# Nanobody design against a Methylococcaceae acyl carrier protein

The target is an acyl carrier protein from Methylococcaceae, or possibly one domain of it. Its site is mostly helical, with an adjoining loop region, and mixes hydrophobic side chains with polar and charged ones.

Target sequence: MDKNTVIAQLAAHLQHSAPEQTGELTPDTPLLDDWFAHSMEVIQMVLFLEQRFGIKLGDADISADNFETLDALSDFVLAKLAG

Starting nanobody (VHH): EVQLVESGGGLVRAGGSLRLSCAASLRLDDDNRYVIGWFRQDPGKEREFVAAILVSSGVTSYPDSVKGRFTISKDNARNAVYLQMNNLKPEDTAVYYCAVDTSGDPVNIRFDYWGQGTQVTVSS

Predicted starting complex, target first:
């Protein structure tokens, strides 16, 4: 699965789970203050990642480095799929 | 039939700690995509979210009001979820409820099943 496909799927999920957000969503858009501002949105993303990609996350995986942008999150997803 | 039973509430001085337990009739092993949450409610107010755990991964989430003070955890062997509450403040006084979403729906987390609640009172 290529990175652009992962990014597209992550973006679609965010647009569905946070429909009030109207800002641009690009691979470099900062997510932590806006798109992941509500406490449940991270849990929703983890559920999505587990279901869509079949990967399993733990608390240590929930970090600013992994969740700060779609670029970072997609790299994390691809690393989990490889490993 | 989903059943959730809270325990561990009580009276504690400000700055103190309590640990709440939620005994579940569900299996809480890593194969299930349940979300278990703790909520609290003062009389006449709406319920406030205080912690959640995704059973499959152990991933947790907290609002800023309790982050760093409250910890949710699970114990698969006992089919239980815990809320460790540290550095308690009078404003933490409330009835605390355990709840579960069994849908596994990543877009709409709806807590469909609730316990009866346990009273936590924090005195100054």
């Amino acid at each position: 699965m290529d990175k652009n496909t992962v990014i597209a799927q992550l973006a679609a999920h965010l647009q569905h789970s946070a429909p009030e957000q109207t800002g641009e969503l690009t691979p470099d858009t900062p997510l932590l203050d806006d798109w992941f501002a509500h406490s449940m949105e991270v849990i929703q993303m983890v559920l999505f990642l587990e279901q869509r990609f079949g990967i399993k996350l733990g608390d240590a995986d929930i970090s600013a480095d992994n969740f700060e942008t779609l670029d970072a999150l997609s790299d994390f997803v691809l690393a989990k799929l490889a490993g | 039939e989903v059943q959730l039973v809270e325990s561990g509430g009580g009276l504690v001085r400000a700055g103190g700690s309590l640990r709440l337990s939620c005994a579940a009739s569900l299996r809480l092993d890593d194969d299930n995509r349940y979300v278990i949450g703790w909520f609290r409610q003062d009389p006449g107010k709406e319920r406030e979210f205080v912690a959640a755990i995704l059973v499959s991964s152990g991933v947790t989430s907290y609002p800023d009001s309790v982050k760093g003070r409250f910890t949710i955890s699970k114990d698969n062997a006992r089919n239980a979820v815990y809320l460790q509450m540290n550095n308690l403040k009078p404003e933490d006084t409330a009835v605390y409820y355990c709840a579960v979403d069994t849908s596994g729906d990543p877009v709409n987390i709806r807590f469909d099943y609730w316990g009866q609640g346990t009273q936590v009172t924090v005195s100054s």

All structures and binding outcomes here are predictions from modeled interfaces, not measurements. Residues are numbered sequentially along each chain, without an antibody numbering scheme. Each candidate makes replacements in the baseline, the best nanobody so far, and is compared with it.

## p.Arg33Phe

Predicted binding is improved, and this candidate becomes the baseline. In CDR1, Phe33 lies against target Leu47 and Gln51, as the arginine did. An aromatic ring probably suits the leucine's nonpolar surface better than a flexible, charged chain. Binder Pro106 also gains a backbone hydrogen bond to target Gln44.

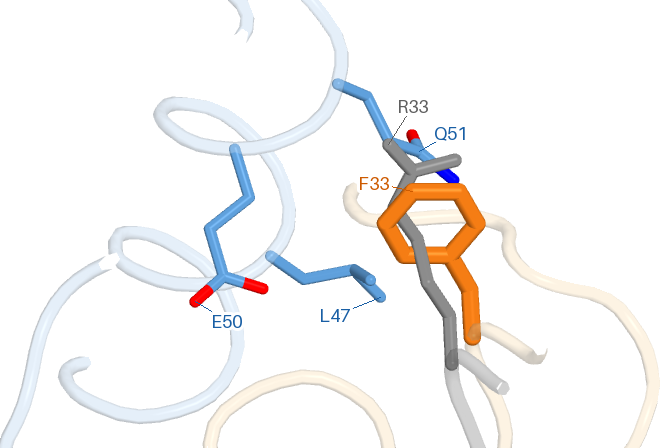
p.Arg33Phe near target Leu47, Glu50 and Gln51, with the old side chain gray, the new one orange and target residues blue. The close-ups each come from a single predicted structure, whose polar contacts are dashed; the text follows the consensus of the predictions, so the two can differ.

## p.Leu28Phe/p.Phe33Leu

This CDR1 pair reduces predicted binding and is dropped. Position 28 makes no lasting target contact with either side chain. Leu33 still meets target Leu47 but no longer reaches Gln51, and binder Ser56 loses a backbone hydrogen bond to target Lys56. The smaller side chain may cover too little surface, though neither replacement is tested alone.

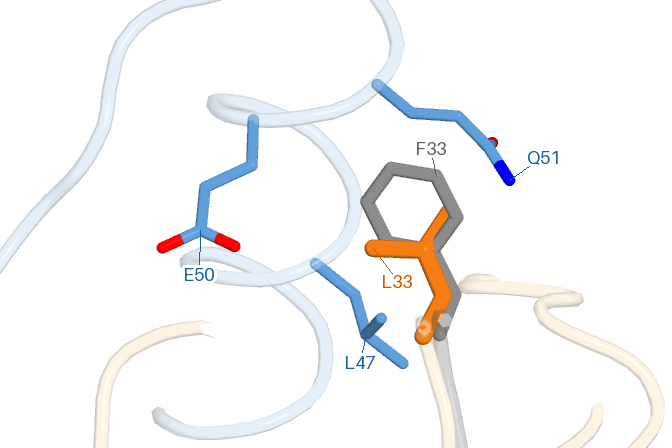
p.Phe33Leu beside target Leu47, Glu50 and Gln51.

## p.Asp30Ile/p.Leu54Arg/p.Asn108Ala

Predicted binding is sharply reduced, and the baseline stays. The candidate has no reliable placement on the target, so only the old contacts offer clues. Ile30 cannot form the aspartate's salt bridge with target Lys56, and Arg54 brings charge to where leucine touched target Val46 and Leu47. Asn108 only grazed the target.

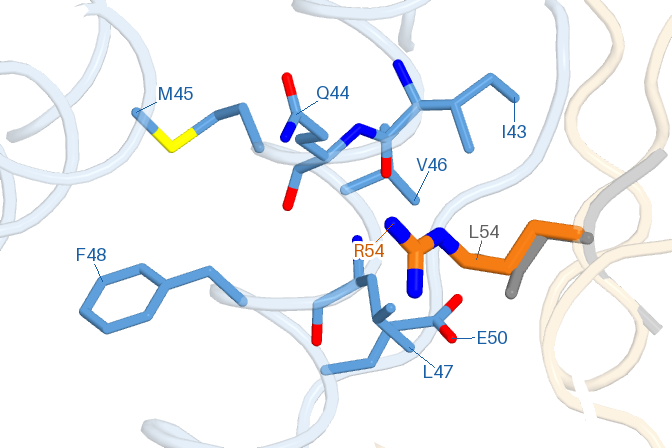
p.Leu54Arg laid onto the baseline pose, near target Ile43, Val46, Leu47 and Glu50.

## p.Ser57Pro/p.Ser61Arg

These CDR2 replacements greatly reduce predicted binding and are discarded. No dependable complex emerges. Ser61 sat against target Ser39 and Ile43 and hydrogen-bonded to the Ser39 backbone, a spot that arginine may crowd. Ser57 had only faint contacts, but proline could distort its loop.

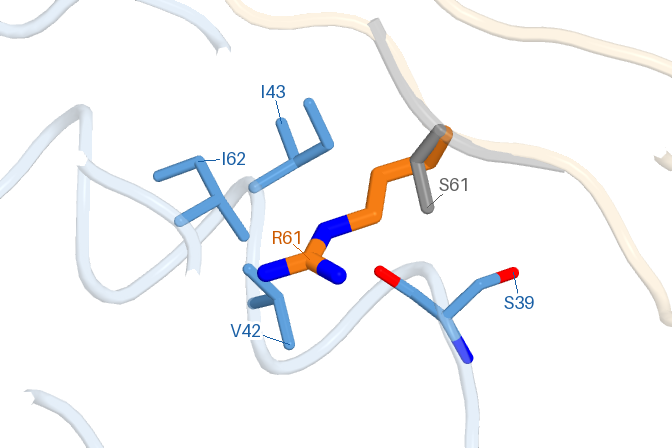
p.Ser61Arg overlaid on the baseline pose, with target Ser39, Val42, Ile43 and Ile62.

## p.Ser56Arg/p.Ser61Glu

Here predicted binding is improved, and both replacements are kept. Binder Ser56 hydrogen-bonded to target Glu50 and Lys56. Arg56 instead forms a salt bridge with Glu50 and a hydrogen bond to the target's Ile55 backbone. Glu61 keeps a hydrogen bond to target Ser39 and contact with Ile43, while adding Val42. Charge pairing and longer reach may both contribute.

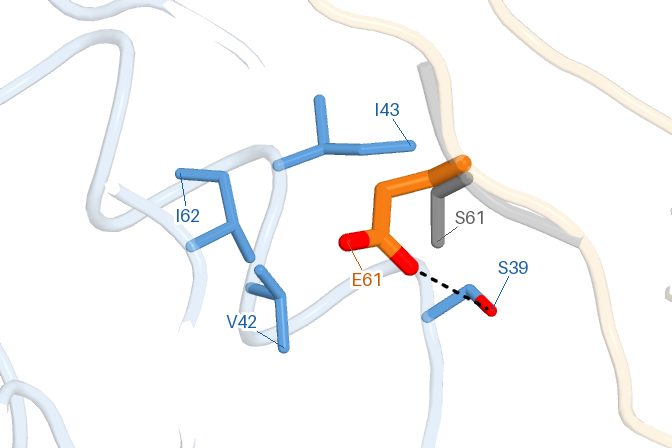
p.Ser61Glu among target Ser39, Val42, Ile43 and Ile62.

## p.Val59His

Predicted binding is essentially unchanged, so the baseline retains valine. In CDR2, Val59 rests on target Leu57, Gly58 and Ile62. Histidine keeps only Ile62 of these but hydrogen-bonds to target Asp59, while binder Tyr62 loses a backbone hydrogen bond to target Ser39. The gains and losses appear to cancel.

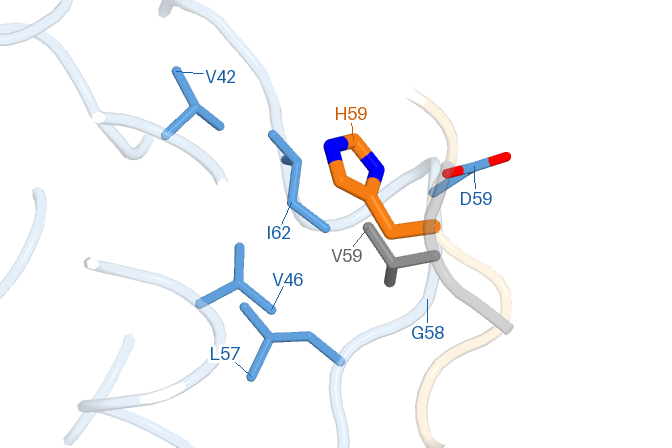
p.Val59His with target Leu57, Gly58, Asp59 and Ile62.

## p.Phe33Asn/p.Arg56Ser/p.Ser103Glu

The trio reduces predicted binding and is set aside. Asn33 touches target Leu47 alone, whereas phenylalanine also reached Glu50 and Gln51. Ser56 trades the salt bridge to target Glu50 for a hydrogen bond and loses the link to Ile55. Position 103 in CDR3 has no stable contact before or after. Binder Glu61 also ends up near the like-charged target Glu41, adding another possible penalty.

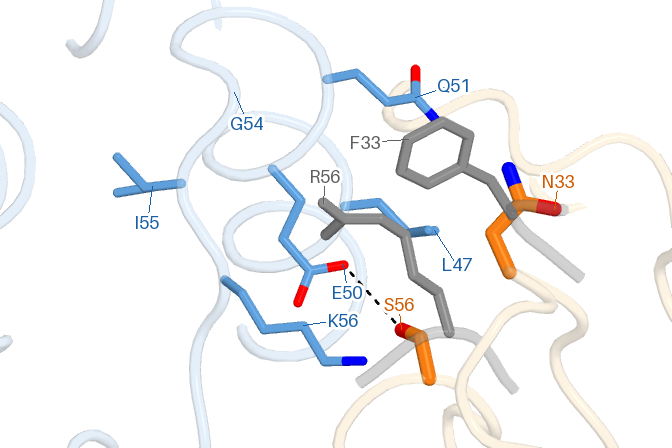
p.Arg56Ser and p.Phe33Asn near target Leu47, Glu50, Gln51, Ile55 and Lys56.

## p.Gly104Arg/p.Val107Ser

Predicted binding is reduced by a wide margin, and neither CDR3 replacement is kept. Gly104 made a backbone hydrogen bond to target Gln51, which Arg104 merely brushes. Ser107 preserves valine's contact with target His16 and its backbone bond to Gln44, and adds a hydrogen bond to His16 and contact with Ser17. The loop may need glycine's flexibility, but the contacts do not fully explain so large a drop.

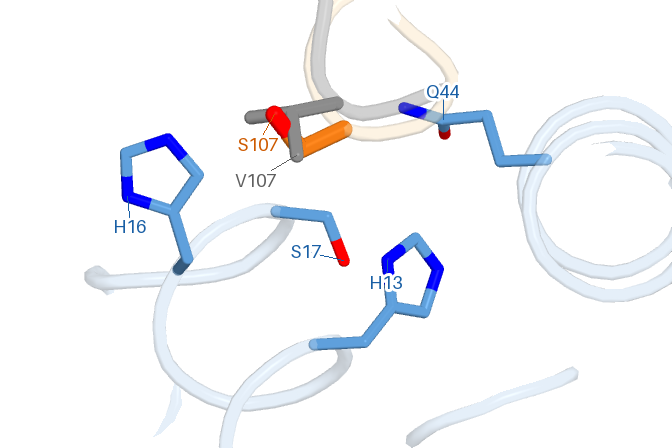
p.Val107Ser beside target His13, His16, Ser17 and Gln44.

## p.Phe33Gly/p.Gly104His/p.Pro106Tyr

The result is a steep reduction in predicted binding, and the baseline stands. No trustworthy arrangement is found. Gly33 removes the ring covering target Leu47, His104 adds bulk where the backbone bonded to target Gln51, and Tyr106 replaces a compact proline seated on target Leu47 and Phe48. Any of these could be responsible.

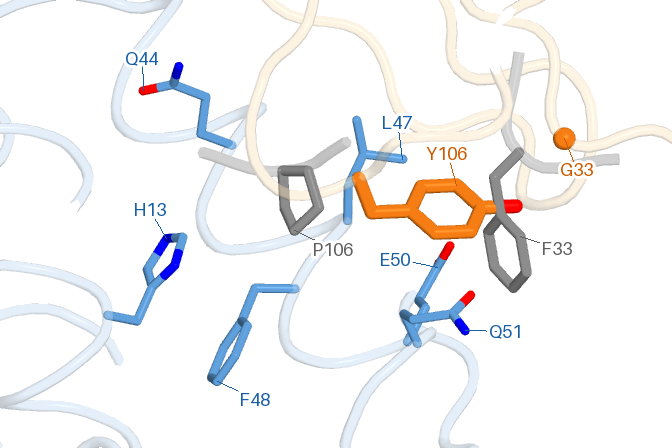
p.Pro106Tyr and p.Phe33Gly with target Gln44, Leu47, Phe48, Glu50 and Gln51.

## p.Gly58Lys/p.Val59His/p.Ser103Glu

Together these improve predicted binding, and all three enter the baseline. His59 again exchanges contact with target Leu57 and Gly58 for a hydrogen bond to Asp59. Lys58, like the glycine, only skims target Asp59, and Glu103 makes no persistent contact.

Binder Ser57 now touches target Leu57 and bonds backbone to backbone with Asp59, though it loses its hydrogen bond to Glu50. Binder Thr60 loses a backbone bond to target Asp59, and Leu54 loses contact with target Leu47. Since His59 alone was neutral, the gain seems to need at least one of the other replacements, perhaps by reseating CDR2.

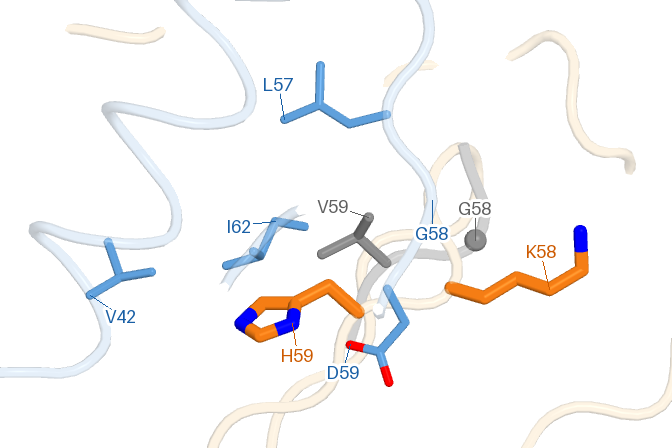
p.Val59His and p.Gly58Lys near target Leu57, Gly58, Asp59 and Ile62.

## p.Ile36Val

Predicted binding stays about the same, and isoleucine is retained. Neither side chain at this CDR1 position engages the target consistently, which probably explains why losing a methyl group matters little.

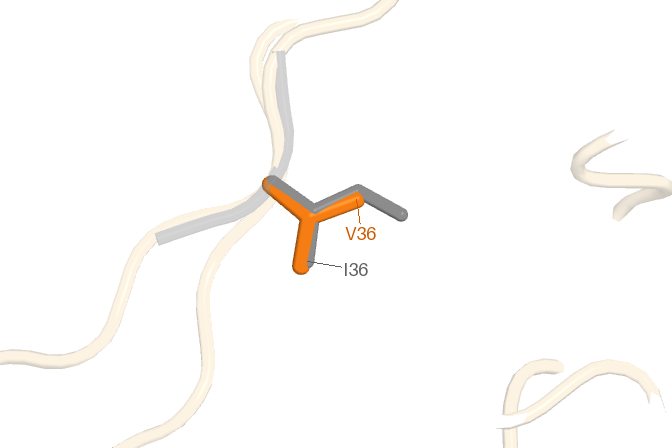
p.Ile36Val, with no target residue close enough to be drawn.

## p.Ile109Ser

This single replacement strongly reduces predicted binding and is not adopted. In CDR3, Ile109 nestles among target Met40, Ile43, Gln44 and Leu47. With serine, the nanobody has no well-defined position on the target. A small polar residue likely leaves this mostly hydrophobic patch unfilled, suggesting that Ile109 is an anchor.

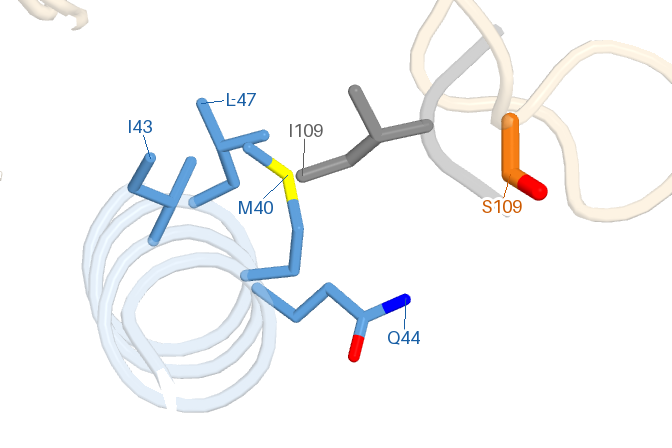
p.Ile109Ser laid onto the baseline pose, among target Met40, Ile43, Gln44 and Leu47.

## p.Arg56Trp/p.Lys58Tyr/p.Ile109Tyr

Predicted binding is much reduced, so the baseline carries on. The binding mode becomes uncertain. Trp56 cannot reproduce arginine's salt bridge to target Glu50, and Tyr109 may be too large for the space isoleucine fills. Lys58 had little direct contact to lose. The three effects cannot be separated.

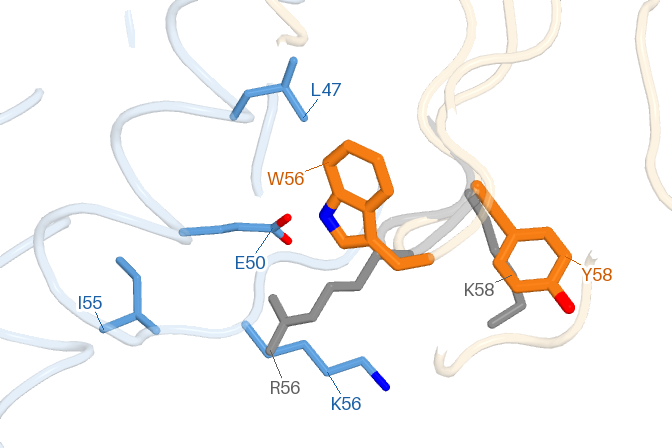
p.Arg56Trp and p.Lys58Tyr overlaid on the baseline pose, with target Leu47, Glu50, Ile55 and Lys56.

## p.Leu54Arg

On its own, this replacement severely reduces predicted binding, and leucine stays. In CDR2, Leu54 sits against target Ile43 and Val46, while the arginine candidate yields no credible complex. Burying a long, charged side chain on that hydrophobic surface is probably costly, which could also account for the earlier candidate containing Arg54.

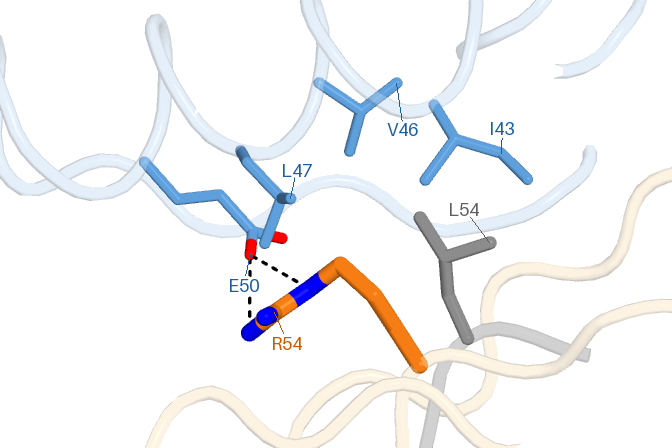
p.Leu54Arg near target Ile43, Val46, Leu47 and Glu50.

## p.Glu61Thr/p.Pro106Tyr

A large reduction in predicted binding follows, and the pair is dropped. Again the nanobody cannot be placed reliably. Threonine is shorter than the glutamate spanning target Ser39, Val42 and Ile43. Tyr106 may disrupt the turn that proline holds against target Leu47 and Phe48. Both candidates containing it fare badly, though it is never isolated.

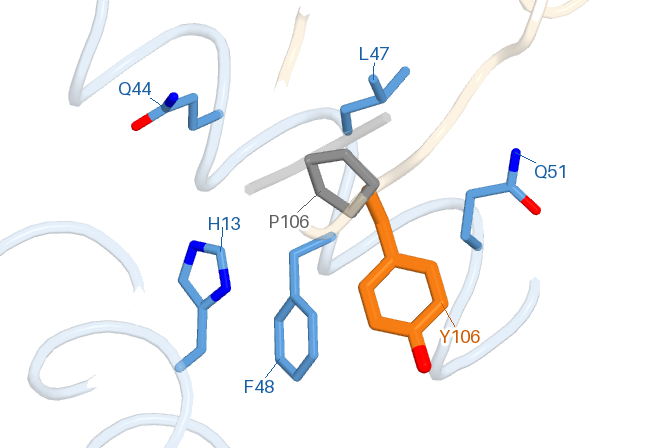
p.Pro106Tyr beside target Gln44, Leu47, Phe48 and Gln51.

## p.Glu61Thr/p.Asn108His/p.Phe111Leu

Predicted binding is heavily reduced, and the baseline holds. Thr61 keeps the hydrogen bond to target Ser39 but misses Val42. His108, like asparagine, only grazes target Gln44. In CDR3, Leu111 loses phenylalanine's contact with target Met40, and the binder's framework Phe49 loses Met40 too. Uncovering this methionine is a plausible cause, although binder Val107 and Ile109 also shed contacts.

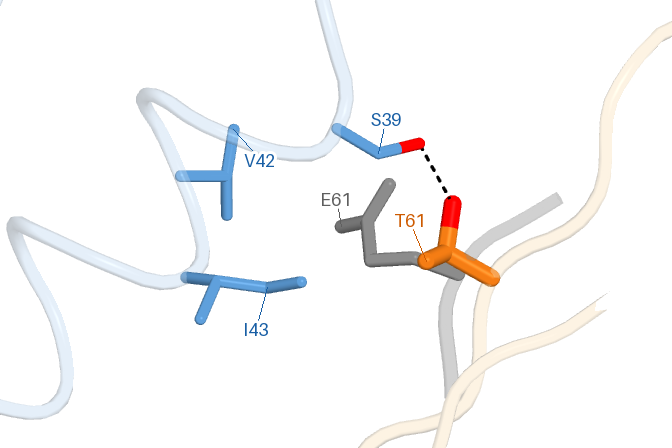
p.Glu61Thr with target Ser39, Val42 and Ile43.

## p.Asp105Glu/p.Asn108Thr

These replacements drastically reduce predicted binding and are not kept. No convincing complex is obtained, and the old contacts do not explain why: Asp105 and Asn108 only lightly touch target Leu47 and Gln44, respectively. They may instead help shape CDR3.

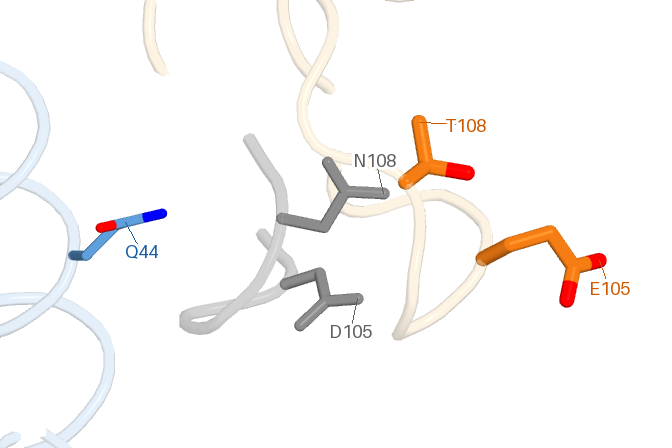
p.Asn108Thr and p.Asp105Glu laid onto the baseline pose, near target Gln44.

## The resulting nanobody

The best design carries p.Arg33Phe/p.Ser56Arg/p.Gly58Lys/p.Val59His/p.Ser61Glu/p.Ser103Glu. Its predicted binding is greatly improved over the start, and its interface is modeled with confidence.

Final sequence: EVQLVESGGGLVRAGGSLRLSCAASLRLDDDNFYVIGWFRQDPGKEREFVAAILVRSKHTEYPDSVKGRFTISKDNARNAVYLQMNNLKPEDTAVYYCAVDTEGDPVNIRFDYWGQGTQVTVSS

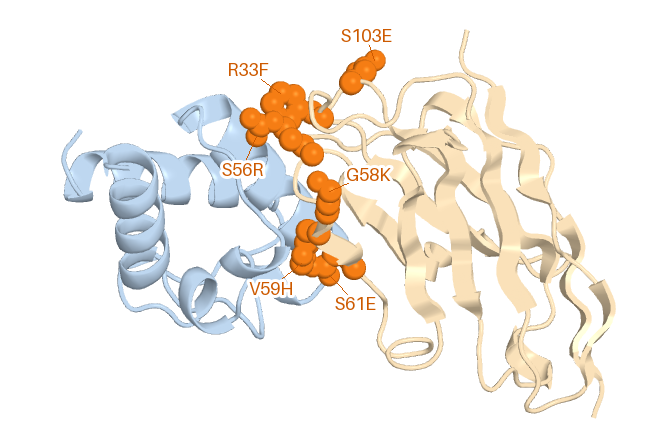
The whole final complex, with the target pale blue, the binder pale orange and side chains that differ from the start as orange spheres.

## What this target wants from a binder

The predictions favor hydrophobic coverage of the target helix bearing Met40, Ile43, Val46 and Leu47. Binder Leu54 and Ile109 have the clearest support as nonpolar anchors, and an aromatic ring is preferred at position 33. Binder Phe49 and Phe111 cover target Met40, while Pro106 fits against Leu47 and Phe48.

Around that core, the predictions favor polar partners, though the evidence comes from combined replacements. Binder Arg56 pairs with target Glu50, and Glu61 bonds to target Ser39. Binder His59 bonds to target Asp59, with a gain seen only alongside Lys58 and Glu103.

The predictions argue against arginine at binder position 54 and serine at 109. Less directly, they disfavor bulk at 104 and 106, smaller side chains at 33 and 111, and losing the positive charge at 56. Even conservative replacements in CDR3 can be costly where direct contact is slight.